Student: The target is bacterial holo-[acyl-carrier-protein] synthase: MTNIGIDLVKISRIQHAVERWGDRFLKRVFSSQEIDYCYQKKGRAIYASLAARFAAKEAFIKAVSEHVQEPVSWKDCEIGILEGGKPTLLVSECFRKQLFDANLQVSLSHDGDYAIALVFLNIQSHK

The starting design is an antibody Fv: VH: QVQLQQPGAELVKPGASVKLSCKASGYTFTQFIMHWVKQRPGHGLEWIGEIVPLLDIPNYNEKIQKKATLTADKSSSTAFMQLSSLTSEDSAVYYCARSENFDYPDVWGAGTTVTVSS VL: DILLTQSPAILSVSPGERVSFSCRASQSVSDDLHWYQQRTNGSPRLLIKYASESVSGIPSRFSGSGSGTDFTLSINSVESEDIANYYCQQSYSSVLTFGSGTKLEIK

This is the structural model for those sequences.
Amino acid sequence: MTNIGIDLVKISRIQHAVERWGDRFLKRVFSSQEIDYCYQKKGRAIYASLAARFAAKEAFIKAVSEHVQEPVSWKDCEIGILEGGKPTLLVSECFRKQLFDANLQVSLSHDGDYAIALVFLNIQSHK
Amino acid sequence: QVQLQQPGAELVKPGASVKLSCKASGYTFTQFIMHWVKQRPGHGLEWIGEIVPLLDIPNYNEKIQKKATLTADKSSSTAFMQLSSLTSEDSAVYYCARSENFDYPDVWGAGTTVTVSS
Amino acid sequence: DILLTQSPAILSVSPGERVSFSCRASQSVSDDLHWYQQRTNGSPRLLIKYASESVSGIPSRFSGSGSGTDFTLSINSVESEDIANYYCQQSYSSVLTFGSGTKLEIK
């Protein structure tokens, strides 16, 4: 079973939310590790990095929604960084169990005022 | 004038679902947060969760059984809460309330009284 | 969850008297505590934010004090329109919680 989620996010909307609500917004959507990673960058690159992760979380929700029993929240997946800087998906234990043996991959990109993420999901059937 | 319009009452059968609306007016819907609060007769106020309409981000009270799904329609300035698998314990008044930040609701709707028939 | 305990459950006073409402948190909530009034058949109305900050449109007879775990809402001269339930609410946690409430009655 193969499924794909994709999402496109305006970076300026993420920047607007951060400027308006600050840390309380960030902590509702992103893990401390995600926040720390993004804030190592400078200027607009901070918001591009946050927006790409938000898009990845939305893409993940789209990819898994028909295969899980509960609504997926933004903190149920986290974008981690592998050696060499490659992004990876870290999924909460609740949903990792429901997606048993799933192969999850993510790709991120941004250009201009947009960030995009694609999540690829390959599920082996379990009864 | 800032207003949150909620229907006054909903009568539903056990096991059914209901979708409650909260129409905002008098302010820019996407610049505020919408909260949902439950009040059972003889009980206090219970926070169900919040939604950030700008980004369509719901957050839920993790300490209670999940019955609610929060959504927002920016084009109609309307927040929604769908309650599923209703029982008599879900009979309550449900308020929407906006806030400028995540900390405190400052404007409240009149509430929708949901009655789950026994 | 942060538990907010309000005492007493009922306050009964005469018009013009000063009244105080107590709210105690199970752990420190700093100044992230807010007060609401709810009249019979009405929706909650914000009275005080961040323990002691005034809210536009609220009569000056309402005031708040405290920090940490112990908080007080005061009405310096009670009026008949103040008959209501009063609730405290914390926002220190990402899960908002409300106190059990105190009902104000006027003799």

How does it sit?

Tutor: Every complex here is a model, so the binding outcomes are predictions, not measurements. Numbering is sequential along each chain; antibody residues carry VH or VL, and all others are the target's.

The Fv rests on a mostly helical surface. CDR-H2 lies against a hydrophobic patch that includes Ile14, Trp21, Phe25, Phe54 and Trp74, while CDR-H3 meets Trp21, Arg24, Phe25 and Arg28. VH Glu50 forms a salt bridge with Arg28, and VH Asp103 and VL Asp32 both pair with Arg24.

Student: What does VH Phe102Asp do in CDR-H3?

Tutor: It is predicted to bind far worse. The phenylalanine packs against Trp21, Arg24, Phe25 and Arg28, whereas the aspartate design finds no reliable placement. An acid might seem suited to two arginines, but it probably cannot replace a ring that covers aromatic and arginine side chains together.

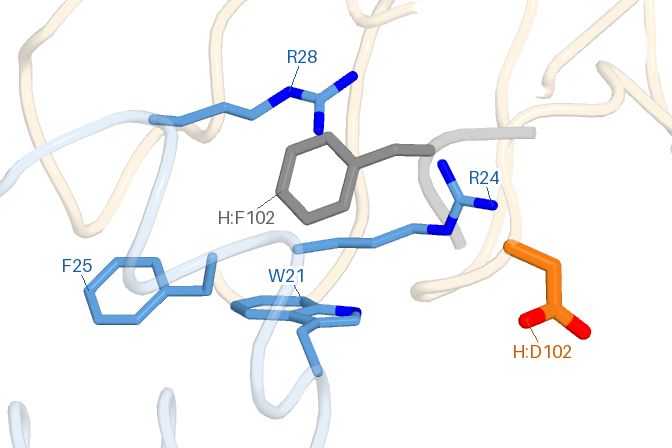
VH Phe102Asp overlaid on the earlier pose near Trp21, Arg24, Phe25 and Arg28, with the old side chain gray, the new one orange and target residues blue. Dashes in these pictures mark polar contacts in a single prediction; only those that persist from model to model count as bonds in the text.

Student: And VH Ile57Leu, in CDR-H2?

Tutor: That comes out ahead in the prediction and becomes the template, the design that further substitutions build on. Isoleucine contacts Phe25, Phe54 and Trp74; leucine keeps the last two. The contacts alone don't explain the gain, though branching farther from the backbone may fit these rings more comfortably.

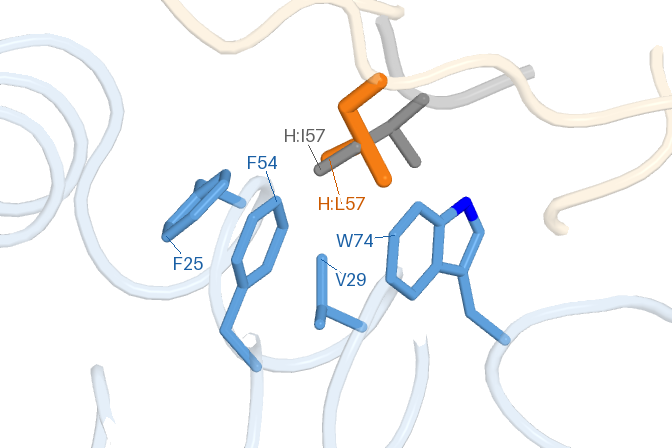
VH Ile57Leu with target Phe25, Val29, Phe54 and Trp74.

Student: What about VH Phe102Glu?

Tutor: It falls far behind the template in the prediction. The ring's packing on Trp21, Arg24, Phe25 and Arg28 again gives way to an uncertain pose. Glutamate reaches farther than aspartate, so short reach is unlikely to be the whole problem.

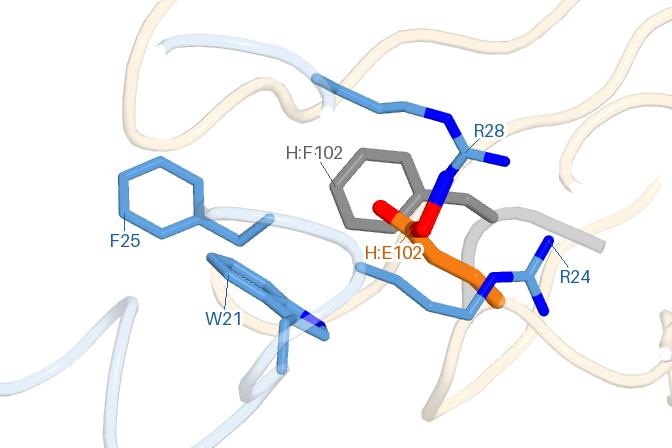
VH Phe102Glu with target Trp21, Arg24, Phe25 and Arg28.

Student: How does VH Glu50Gln/Leu57Tyr fare?

Tutor: Predicted binding is about the same, so the template stays. Glutamine gives up the salt bridge and only grazes Arg28. Tyrosine keeps leucine's contacts with Phe54 and Trp74, adds Val29 and hydrogen-bonds to the Arg28 backbone. VL Ser94 also gains a backbone hydrogen bond with Arg28. Gains may offset losses, or neither substitution may matter much.

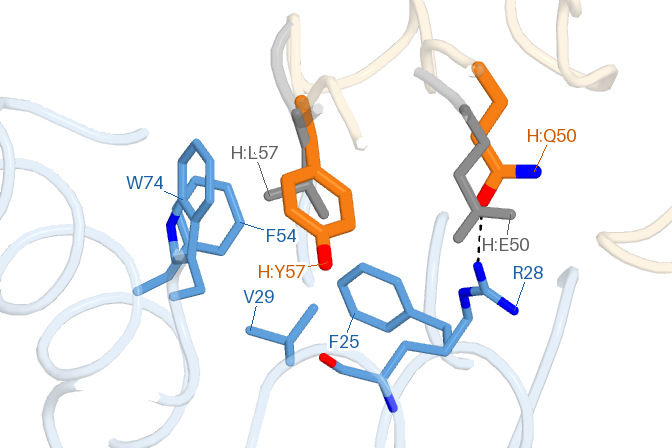
VH Glu50Gln/Leu57Tyr with target Phe25, Arg28, Val29, Phe54 and Trp74.

Student: What happens with VH Gln31Glu, in CDR-H1?

Tutor: This design is predicted to bind better and takes over as the template. Glutamine makes only a backbone hydrogen bond with Arg20. Glutamate keeps it and adds a salt bridge to Arg20 and a hydrogen bond to His16, while VH Leu57 picks up Phe25. The two side chains are nearly the same shape, so the new charge is the likely benefit.

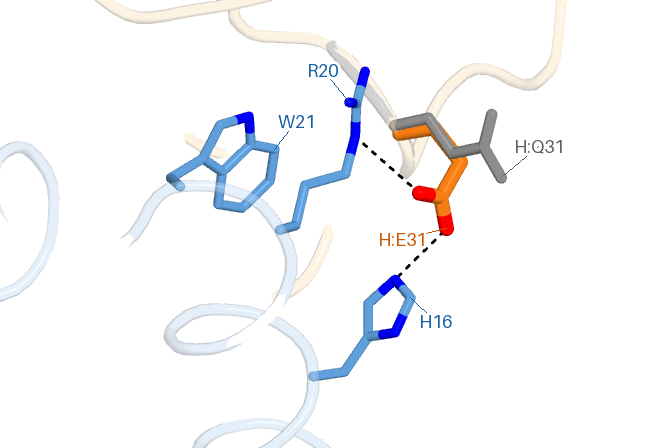
VH Gln31Glu with target His16, Arg20 and Trp21.

Student: And VH Leu55Glu, in CDR-H2?

Tutor: The prediction puts it far behind. Leucine nestles against Arg13, Ile14, Phe25 and Phe54; with glutamate, the complex has no dependable arrangement. Despite the arginine, this spot is largely nonpolar, and stripping water from a carboxylate there is probably costly.

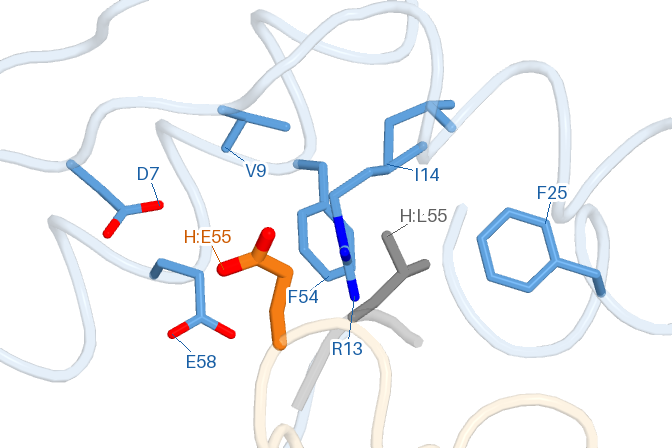
VH Leu55Glu with target Asp7, Val9, Arg13, Ile14, Phe25, Phe54 and Glu58.

Student: What does VH Val52Phe do in the same loop?

Tutor: It is predicted to bind much worse. Valine touches just Trp21, while phenylalanine also reaches Ala17 and Phe25, and VH Glu31 gains packing on His16. But VH Leu54 loses Ala17, VH Leu57 loses Phe25, and VL Ser91 loses a backbone hydrogen bond with Arg24. The ring seems to win its contacts by crowding out its neighbours.

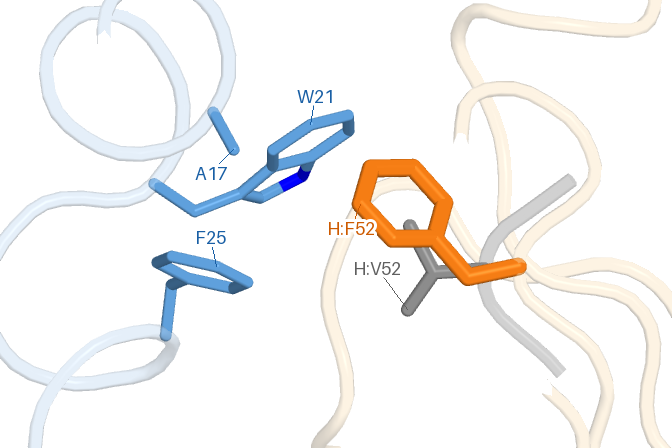
VH Val52Phe with target Ala17, Trp21 and Phe25.

Student: How about VH Glu31Leu?

Tutor: It comes out behind in the prediction. Leucine retains the backbone hydrogen bond with Arg20 and packs against that residue, but the salt bridge and the hydrogen bond to His16 disappear. Nonpolar contact apparently does not make up for them.

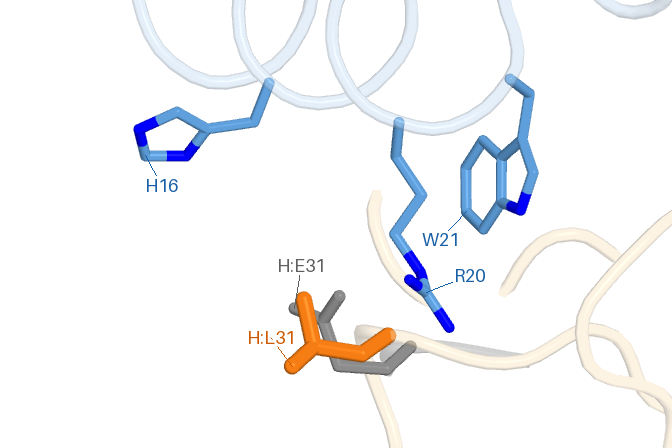
VH Glu31Leu with target His16, Arg20 and Trp21.

Student: And VH Pro58Ala/VL Ser94Ile?

Tutor: The pair is predicted to bind better and becomes the template. In CDR-H2, alanine preserves proline's backbone hydrogen bond with Trp74. In CDR-L3, isoleucine packs on Arg28, as serine does. Elsewhere, VH Glu31 gains packing on His16, and VL Ser91 loses its bond with Arg24. Isoleucine may cover more of the arginine, or alanine may relax the loop, but neither can be credited separately.

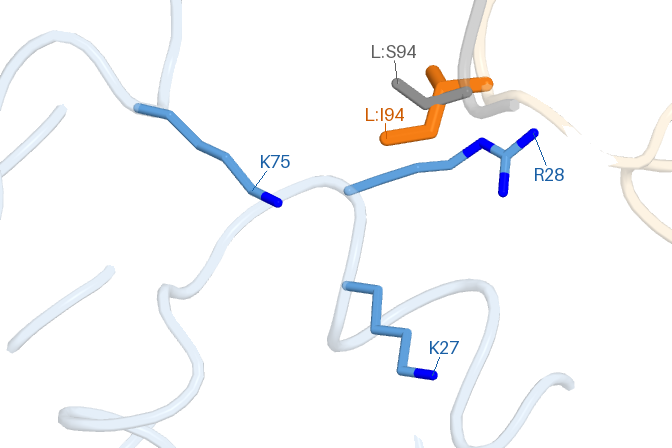
VL Ser94Ile with target Lys27, Arg28 and Lys75.

Student: What about VH Glu31Asp/Leu55Ser?

Tutor: That lands far behind in the prediction. The shorter aspartate keeps only the backbone hydrogen bond with Arg20, losing the salt bridge and His16. Serine holds on to Phe25 but leaves Arg13, Ile14 and Phe54, and VH Leu54 also loses Arg13. Both side chains seem too short for their sites, though the drop cannot be apportioned between them.

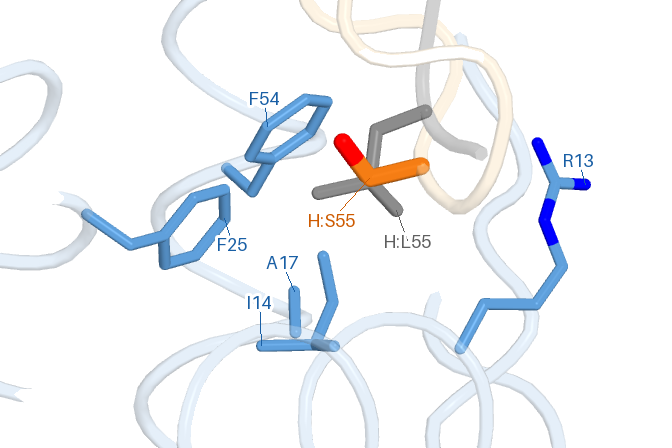
VH Leu55Ser with target Arg13, Ile14, Ala17, Phe25 and Phe54.

Student: How does VH Phe102Asp behave on this template?

Tutor: It is again predicted to bind far worse. In place of the ring's broad packing, aspartate merely brushes Arg24, and the Fv shifts. VH Asn59 and VH Asn101 gain hydrogen bonds to the Arg28 and Trp21 backbones, and VH Lys66 pairs with Asp76. Meanwhile, VH Glu31 loses His16 and VH Ile33 loses Trp21. This suggests that the ring anchors the whole pose.

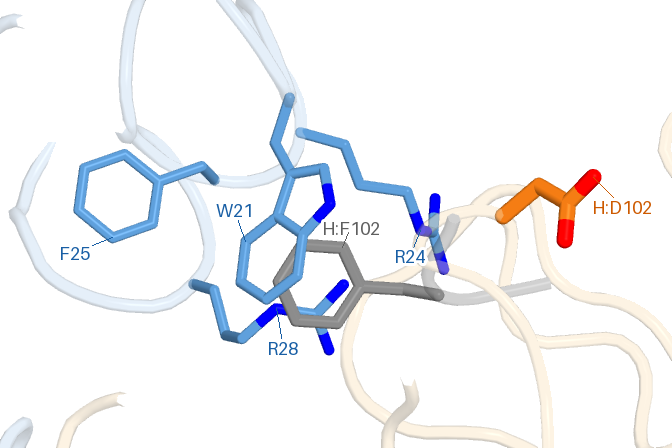
VH Phe102Asp with target Trp21, Arg24, Phe25 and Arg28.

Student: And VH Leu57Tyr alone?

Tutor: It comes out roughly level in the prediction, leaving the template unchanged. Leucine here contacts Phe25, Val29 and Trp74; tyrosine trades Phe25 for Phe54. The site appears to accept either. Since tyrosine is also neutral alongside VH Glu50Gln, the VH Glu50 salt bridge may contribute little, although the templates differ.

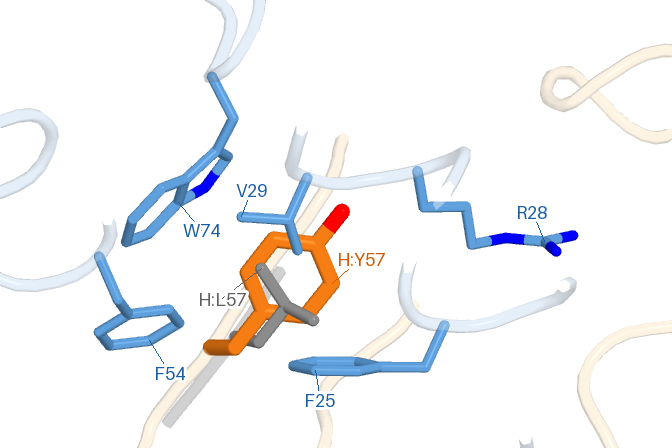
VH Leu57Tyr with target Phe25, Arg28, Val29, Phe54 and Trp74.

Student: What does VH Asn101Trp do in CDR-H3?

Tutor: Predicted binding is far worse. Asparagine makes only glancing contact with Trp21, and the tryptophan design yields no trustworthy pose. Light contact need not mean spare room: the bulky indole may collide with the target or distort the loop carrying VH Phe102.

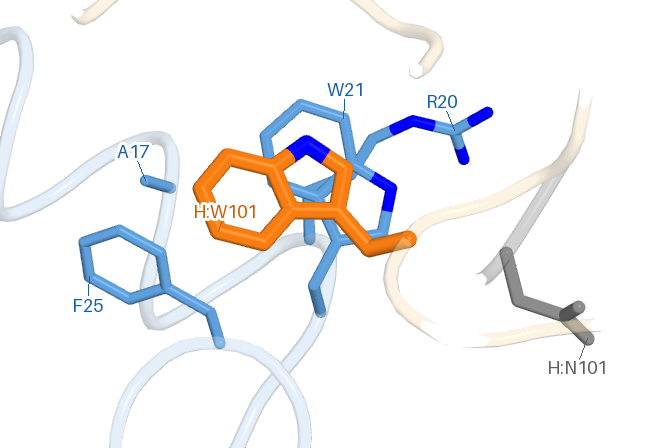
VH Asn101Trp overlaid on the earlier pose near target Ala17, Arg20, Trp21 and Phe25.

Student: And VH Leu54Asn/VL Asp32Asn?

Tutor: The prediction is essentially unchanged, and the template stays. VH Leu54 packs on Arg13, His16, Ala17 and Trp21, whereas its replacement only skims the first two. In CDR-L1, VL Asn32 loses the Arg24 salt bridge and makes no lasting contact. The contacts don't explain why this costs so little, though VH Asp103 may be partner enough for Arg24.

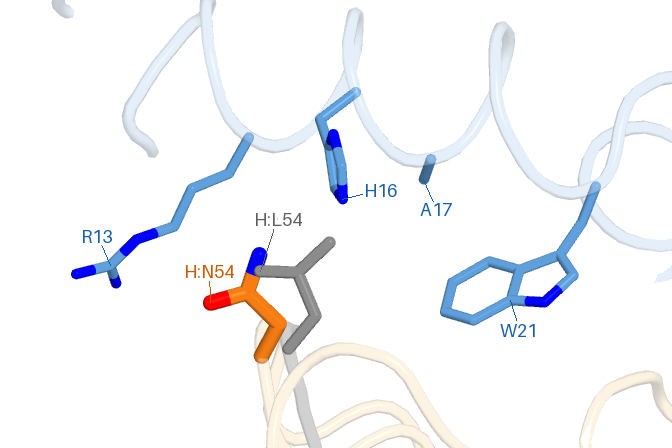
VH Leu54Asn with target Arg13, His16, Ala17 and Trp21.

Student: Which design is best overall?

Tutor: The one carrying VH Gln31Glu/Ile57Leu/Pro58Ala and VL Ser94Ile. It has a confidently modelled interface and is predicted to bind far better than the start. Its sequence is: VH: QVQLQQPGAELVKPGASVKLSCKASGYTFTEFIMHWVKQRPGHGLEWIGEIVPLLDLANYNEKIQKKATLTADKSSSTAFMQLSSLTSEDSAVYYCARSENFDYPDVWGAGTTVTVSS VL: DILLTQSPAILSVSPGERVSFSCRASQSVSDDLHWYQQRTNGSPRLLIKYASESVSGIPSRFSGSGSGTDFTLSINSVESEDIANYYCQQSYSIVLTFGSGTKLEIK

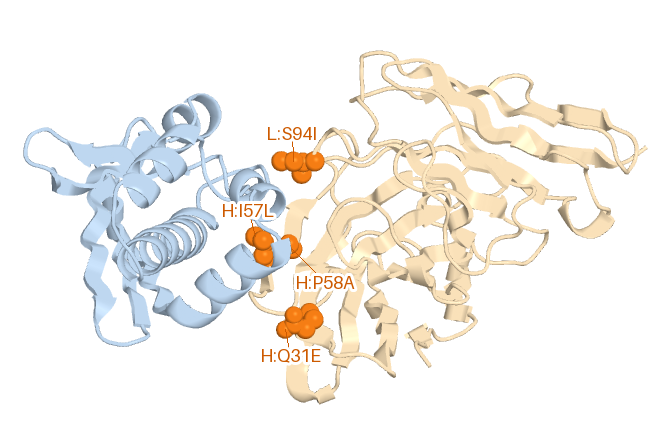
The whole final complex, with the target pale blue, the Fv pale orange and side chains that differ from the start as orange spheres.

Student: So what does this target want from a binder?

Tutor: The predictions favor a hydrophobic centre with well-placed charge beside it. VH Phe102 supplies a ring against Trp21, Arg24, Phe25 and Arg28, and VH Leu55 a nonpolar side chain against Ile14, Phe25 and Phe54. At VH 57, leucine is preferred to isoleucine, and tyrosine does about as well as leucine. At VH 31, glutamate has the charge and reach to engage both Arg20 and His16. VH Ala58 and VL Ile94 are favored as a pair, while VH Glu50, VH Leu54 and VL Asp32 look more negotiable, on the evidence of paired substitutions.

The predictions argue against acids at VH 55 or VH 102, even with arginines so close, and against large rings in place of the modest side chains at VH 52 and VH 101.